Designing a minibinder against Rrp4

The binder covers a patch of Rrp4 formed by loops and short strands, with the beginning of a helix at one edge. Methionine, isoleucine and aromatic side chains lie across this surface, with charged residues around them. Rrp4 is a cap subunit of the RNA-degrading exosome.

Target sequence: MPVLIKDRSMVTPGEAIAEGEYTIGSNVYKKEKQIISQVIGLVTIKDNHISVVSLKGKYFPRVGDLVIGKVTDVSLSSWVVDIESPYPGIIRSSSSLDRRFDPVRDQTRKIFDVGDIVVAKIFSFDRTRDPQLTLRNDNRSQSGPYLGKLTGGRVIKVSPSKIPRLIGRRGSMISTIKQYTNCRMIVGQNGCVWFKGNNFEDEFLVLQAIEKIDREAHTSGLTDRVKEFLEDKVKDRKPPTQNRKVEKPAEKKPAEEKKA

Starting binder: MSKEELKEELFMEFLYLFQLYDPEDDPEEFAKSLMELVKDFAKAYGNEELEKLYEEIAEVREKYLKGEISDEELLIEIVKIIKEFEQ

This is the structural model for those sequences.
Amino acid sequence: MPVLIKDRSMVTPGEAIAEGEYTIGSNVYKKEKQIISQVIGLVTIKDNHISVVSLKGKYFPRVGDLVIGKVTDVSLSSWVVDIESPYPGIIRSSSSLDRRFDPVRDQTRKIFDVGDIVVAKIFSFDRTRDPQLTLRNDNRSQSGPYLGKLTGGRVIKVSPSKIPRLIGRRGSMISTIKQYTNCRMIVGQNGCVWFKGNNFEDEFLVLQAIEKIDREAHTSGLTDRVKEFLEDKVKDRKPPTQNRKVEKPAEKKPAEEKKA
Amino acid sequence: MSKEELKEELFMEFLYLFQLYDPEDDPEEFAKSLMELVKDFAKAYGNEELEKLYEEIAEVREKYLKGEISDEELLIEIVKIIKEFEQ
Repeated sequence: MPVLIKDRSMVTPGEAIAEGEYTIGSNVYKKEKQIISQVIGLVTIKDNHISVVSLKGKYFPRVGDLVIGKVTDVSLSSWVVDIESPYPGIIRSSSSLDRRFDPVRDQTRKIFDVGDIVVAKIFSFDRTRDPQLTLRNDNRSQSGPYLGKLTGGRVIKVSPSKIPRLIGRRGSMISTIKQYTNCRMIVGQNGCVWFKGNNFEDEFLVLQAIEKIDREAHTSGLTDRVKEFLEDKVKDRKPPTQNRKVEKPAEKKPAEEKKA
Repeated sequence: MSKEELKEELFMEFLYLFQLYDPEDDPEEFAKSLMELVKDFAKAYGNEELEKLYEEIAEVREKYLKGEISDEELLIEIVKIIKEFEQ
């Protein structure tokens, strides 16, 4: 069963990838005995299964990138992480943790399990193997970004091409969002954004700001418009109830409590 | 840098640039950005194949500017040119 285009190679619409009896996945179709790409993308051939991962809007791994992903598999010595790219990320217990791992005493599943959300850096990648992820910051600095498990909050996906606009020059855009929403935020260069606030309304404002940036990323003046949007939304929000303050001093926390 | 290493590095940078492409982006701007990337590689490494690559991309872009090919056709032809160079 001849393969005409190697695994992980680029293809264009109409190119024949292979001939013969293959099962097919995404973005390919069978015509006669040929498996043909429907899109511009990267070929994936595993066992007898052929698919194409579209390159449009996809994150392509780059060494040094901060990524957010979801653990999909756990072995005795590693974790497989979905990083929203054509290739999964790999964390190795022996070399990639910010602490020592004893293979006799420690269990990989107790550190991360399937479904856990992790922020990591890409340490190594080329077309011959999957991206290798690390939770260790450079020895040169103690002040690197947080790397590790993320708990609570929300993760949303933004086009990777728009992540630089979400961060802004010297972090100006993300700082503005954090300021007006009081949310913790971590932005993965793979397009995954994690945020966690004190309440739903603050987190909803983050989502609205991100949707605005995603929609308008190609325009000038975006930072000022996002700031105005957030200022308007904050002004329109119901302030903490004056009844609660009055209730606290007059009803719930009667004046007698405040006089104390 | 070997010829093989140069092609791999260029191809990896092309994939990164392609990732930055977005349906809302101007495909002509993508072509210009790629031409600048190839020009920078040609200047850094002094390679006649890179100069030819630049001219091939420029030719396709000129057809697009004349209205002879569509947005999608521009992108597909550029991808084909890069695939042939990388081989």

The 87-residue binder starts with helices 1 and 4 against the target. Each step edits the incumbent, the best design so far, and is compared with it. All structures and binding effects here are computed, and none is measured in a laboratory.

Step 1. E86Y replaces a glutamate at the end of helix 4 that forms a salt bridge with target R127. The modelled interface deteriorates, and the starting design remains the incumbent. The tyrosine finds no stable partner, and binder F14 loses its contact with target M10. The ring may fit poorly here and disturb nearby packing.

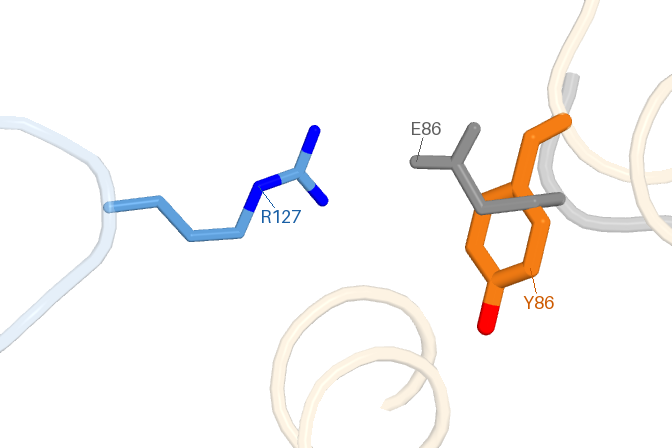
E86Y beside target R127, with the old side chain in gray, the new one in orange and target residues in blue. The close-ups each come from a single predicted structure, whose polar contacts are dashed; only those that persist from model to model count as bonds in the text.

Step 2. I76M changes a helix 4 residue that rests against target T12 and P13. Predicted affinity is essentially unchanged, so the isoleucine stays. Methionine keeps both contacts and also reaches target I40. The site seems to accept either hydrophobic shape, with no evident reward for the longer reach.

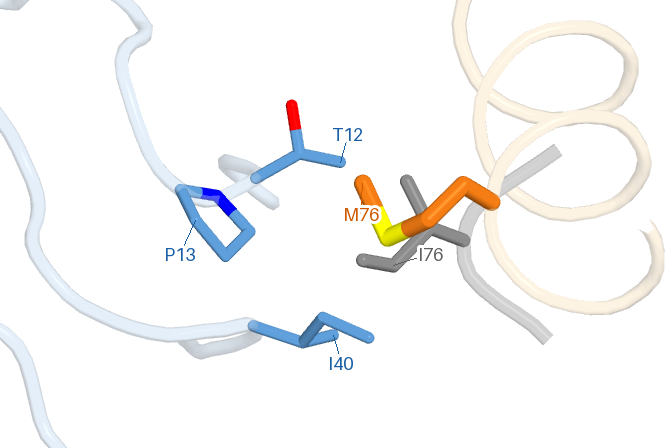
I76M with target T12, P13 and I40.

Step 3. E13W puts tryptophan on helix 1 in place of a glutamate paired with target R62. This design is less likely to bind, by the model, and is dropped. The indole makes no lasting contact, and binder L75 comes away from target I40. A favorable charge pair has apparently been traded for bulk that the target does not use.

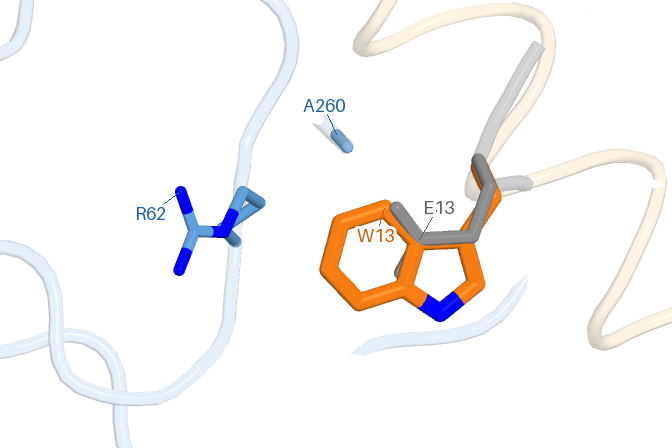
E13W with target R62 and A260.

Step 4. E86K reverses the charge of the glutamate that pairs with target R127. The prediction hardly moves, and the incumbent stands. The lysine sits near the arginine, like charge against like, yet is tolerated. Losing the salt bridge is therefore unlikely to explain step 1 by itself; a flexible chain may simply be easier to accommodate than a ring.

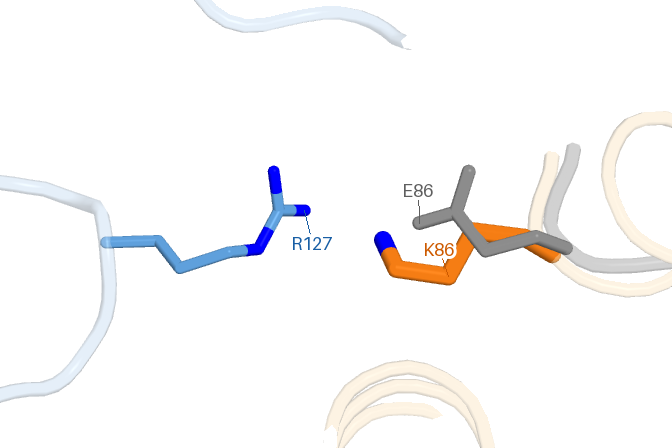
E86K beside target R127.

Step 5. E24R alters the loop after helix 1, at a glutamate with no consistent target contact in the incumbent. Predicted affinity decreases, and the edit is discarded. The arginine lies close to target K56, and binder L75 again loses target I40. Repulsion between the two positive side chains is a plausible cause.

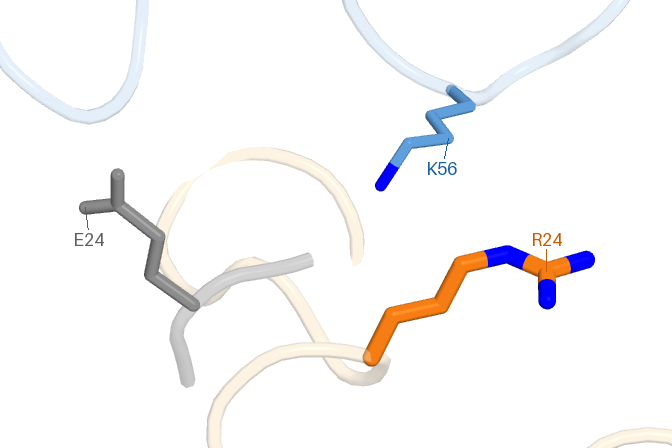
E24R near target K56, with the old binder superimposed on the new pose.

Step 6. D26N+F41Y removes a charge from that loop and adds a hydroxyl on helix 2, at positions that make no regular contact with the target. The modelled interface improves, and this design becomes the incumbent. Neither new residue engages the target, so the contacts offer no explanation. An effect on the binder's own conformation is possible, but the two edits cannot be credited separately.

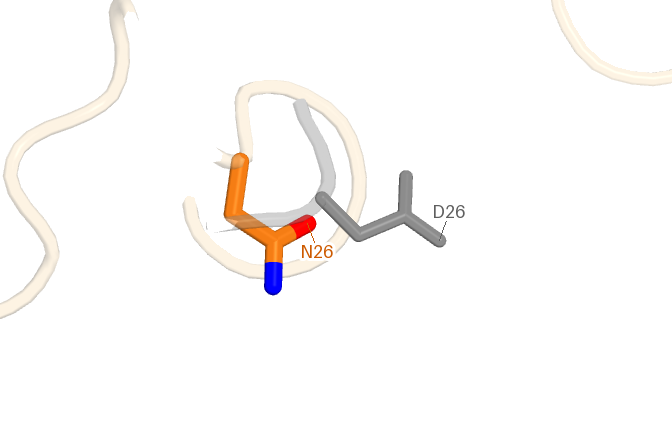
D26N, with no target residue near enough to be drawn.

Step 7. E72H replaces a helix 4 glutamate that has no persistent partner on the target. The result is a predicted gain, and the edit is carried forward. The histidine also stays clear of the target, but contacts shift elsewhere. Binder D25 takes over a salt bridge to target K56 that E24 makes in the step 6 design, and binder I76 exchanges target T12 for I40. The benefit is probably indirect, perhaps a small change in how the binder sits.

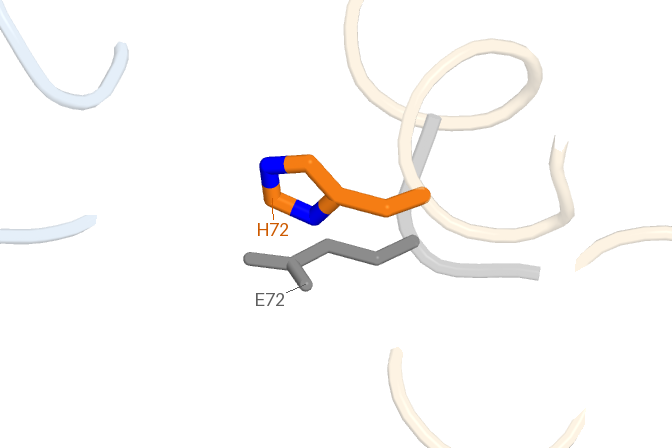
E72H, with no target residue within drawing range.

Step 8. F18Y adds a hydroxyl to the helix 1 ring that lies against target I40 and L55. The design is predicted to bind more tightly and takes over as incumbent. Tyrosine keeps both contacts, while binder K83 gains packing against target E15. The hydroxyl may suit the polar border of this hydrophobic patch, although no new hydrogen bond appears to support that idea.

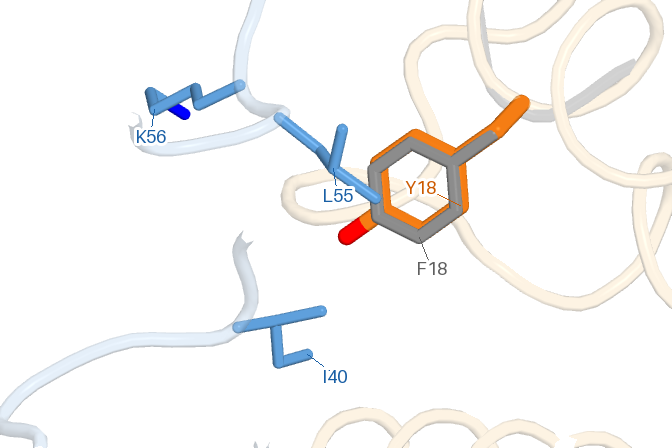
F18Y with target I40, L55 and K56.

Step 9. E24L substitutes leucine for the loop glutamate, which by now leans on target K56. Predicted affinity decreases sharply, and the glutamate is retained. Leucine still touches K56, but binder D22 loses its hydrogen bond to the backbone of target G57, and binder D25 loses its salt bridge with K56. Together with step 5, this suggests that an acidic residue at 24 helps hold the loop against this basic spot, and that hydrophobic contact is no substitute.

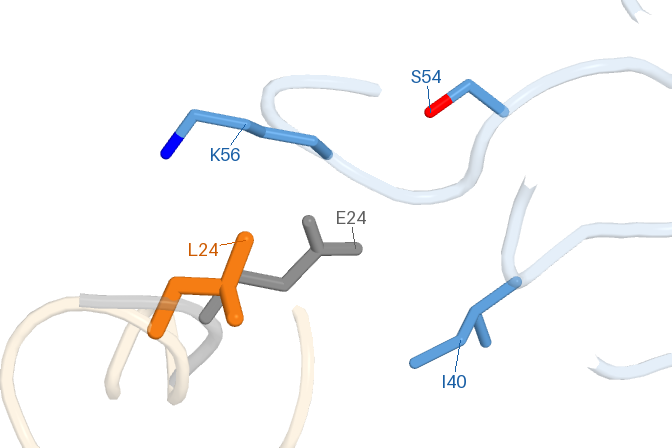
E24L with target I40, S54 and K56.

Step 10. E8A shortens a helix 1 glutamate that both lies along target R127 and pairs with its charge. There is no appreciable predicted change, and the incumbent is kept. Alanine gives up both interactions. As in step 4, a single salt bridge to R127 seems dispensable, perhaps because water competes for the charges or because a second binder glutamate remains available.

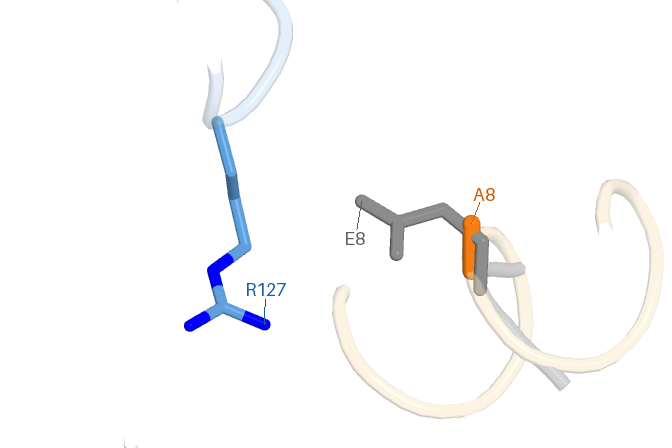
E8A beside target R127.

Step 11. D25E+V79A lengthens the loop aspartate paired with target K56 and trims a helix 4 valine that contacts target M10, T12 and I40. By the model, binding is about as likely as before, and neither edit is adopted. E25 has no steady partner, and A79 retains only I40. Binder Y18 loses target I40 and binder D22 its hydrogen bond to target G57, while binder K83 gains one to the backbone of target M10. That bond may offset some losses, though the contacts do not fully explain the tolerance.

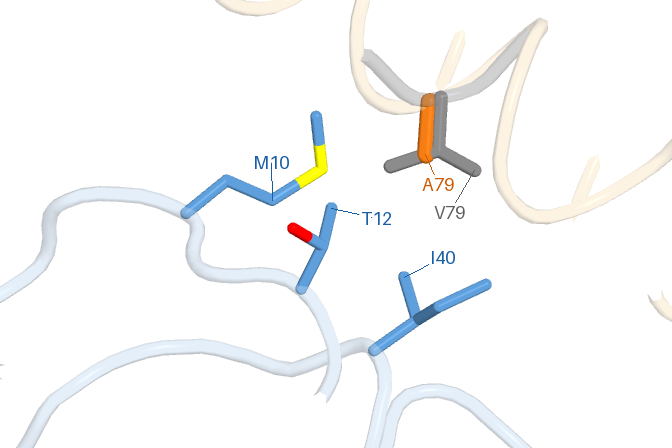
V79A with target M10, T12 and I40.

Step 12. Q19G+Y21H makes two changes on helix 1. Q19 sits against target Y59 and P160 and hydrogen-bonds to the backbone of F60, whereas Y21 has no stable contact. The modelled interface is neither better nor worse, so the incumbent stays. G19 only grazes target K58, P160 and S161, and H21 just brushes S161. Binder L15 moves from target L55 to L42, binder Y16 hydrogen-bonds to target D65, and binder Y18 reaches target M10. Meanwhile binder V79 and K83 lose their packing against target I40 and E15, respectively. The rearrangement may compensate for the missing glutamine.

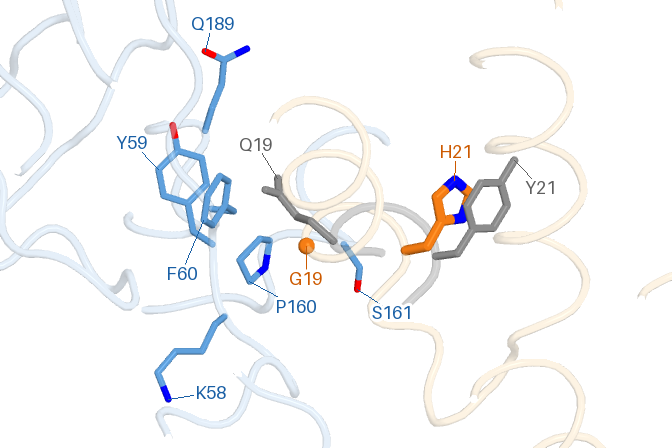
Q19G+Y21H with target K58, Y59, F60, P160, S161 and Q189.

Step 13. M12L changes a helix 1 methionine nestled against target F60, F125 and D126. Predicted affinity holds roughly level, and the edit is not taken up. The shorter, branched leucine keeps only F60. The outer contacts appear to add little in this background.

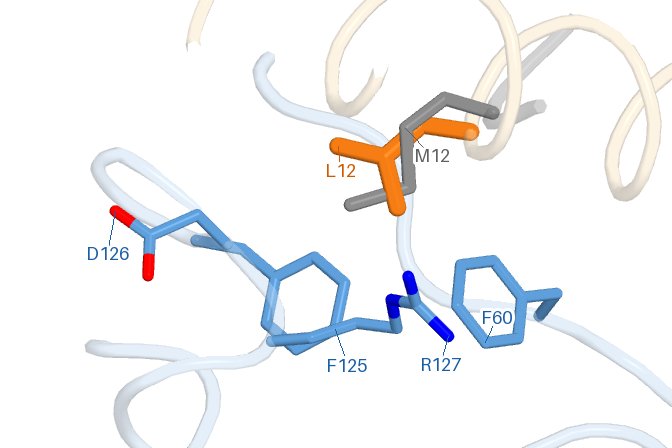
M12L with target F60, F125, D126 and R127.

Step 14. M12L+Y18F repeats that change at the methionine touching target F60, F125 and D126, and removes the hydroxyl from the ring on target I40 and L55. The pair brings a predicted loss and is set aside. L12 now only skims F125, while F18 keeps both partners. Binder K83 gives up its packing against target E15 and gains a hydrogen bond to the backbone of target M10. Since M12L alone is neutral and F18Y alone is a predicted gain, the missing hydroxyl is the likelier cause, although the edits may interact.

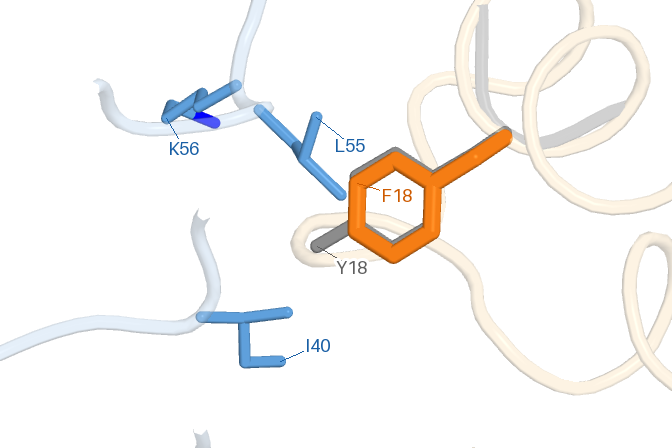
Y18F with target I40, L55 and K56.

The best design is the step 8 incumbent, which carries F18Y+D26N+F41Y+E72H. It shows a large predicted gain over the start, and its interface is modelled with confidence.

Final binder: MSKEELKEELFMEFLYLYQLYDPEDNPEEFAKSLMELVKDYAKAYGNEELEKLYEEIAEVREKYLKGEISDHELLIEIVKIIKEFEQ

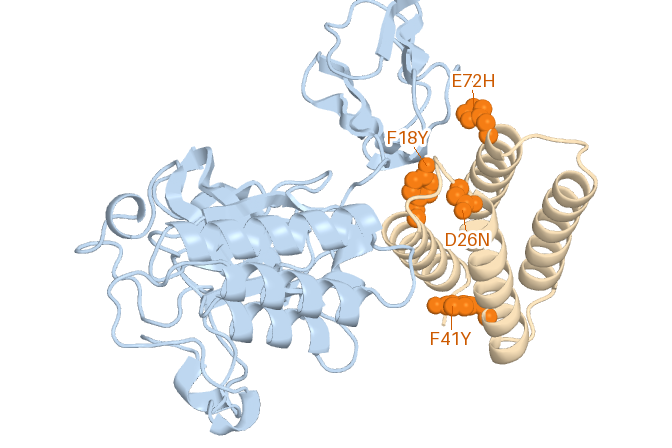
The final complex, with the target in pale blue, the binder in pale orange and the side chains that differ from the start as orange spheres.

Against this face of Rrp4, the predictions favor a hydrophobic center with acidic residues at particular edges. On binder helix 1, F11, M12, F14, L15 and Y18 cover target M10, I40, L55, F60 and F125, with tyrosine preferred to phenylalanine at 18. On helix 4, L75, I76, V79 and I82 cover target M10, T12, P13 and I40, and K83 pairs with target E15. Many of these positions are untested, but 12 and 76 each tolerate another hydrophobic side chain.

At the edges, the predictions favor glutamate at binder 13, facing target R62, and at 24, within the acidic loop that meets target K56 and G57. Either salt bridge to target R127 can be spared singly, and the contacts of binder Q19, D25 and V79 can be given up in the paired edits tried. Binder H72 and the N26 and Y41 pair are worth keeping despite making no direct contact. The substitutions to avoid are tryptophan at 13, tyrosine at 86, arginine at 24 and, above all, leucine at 24.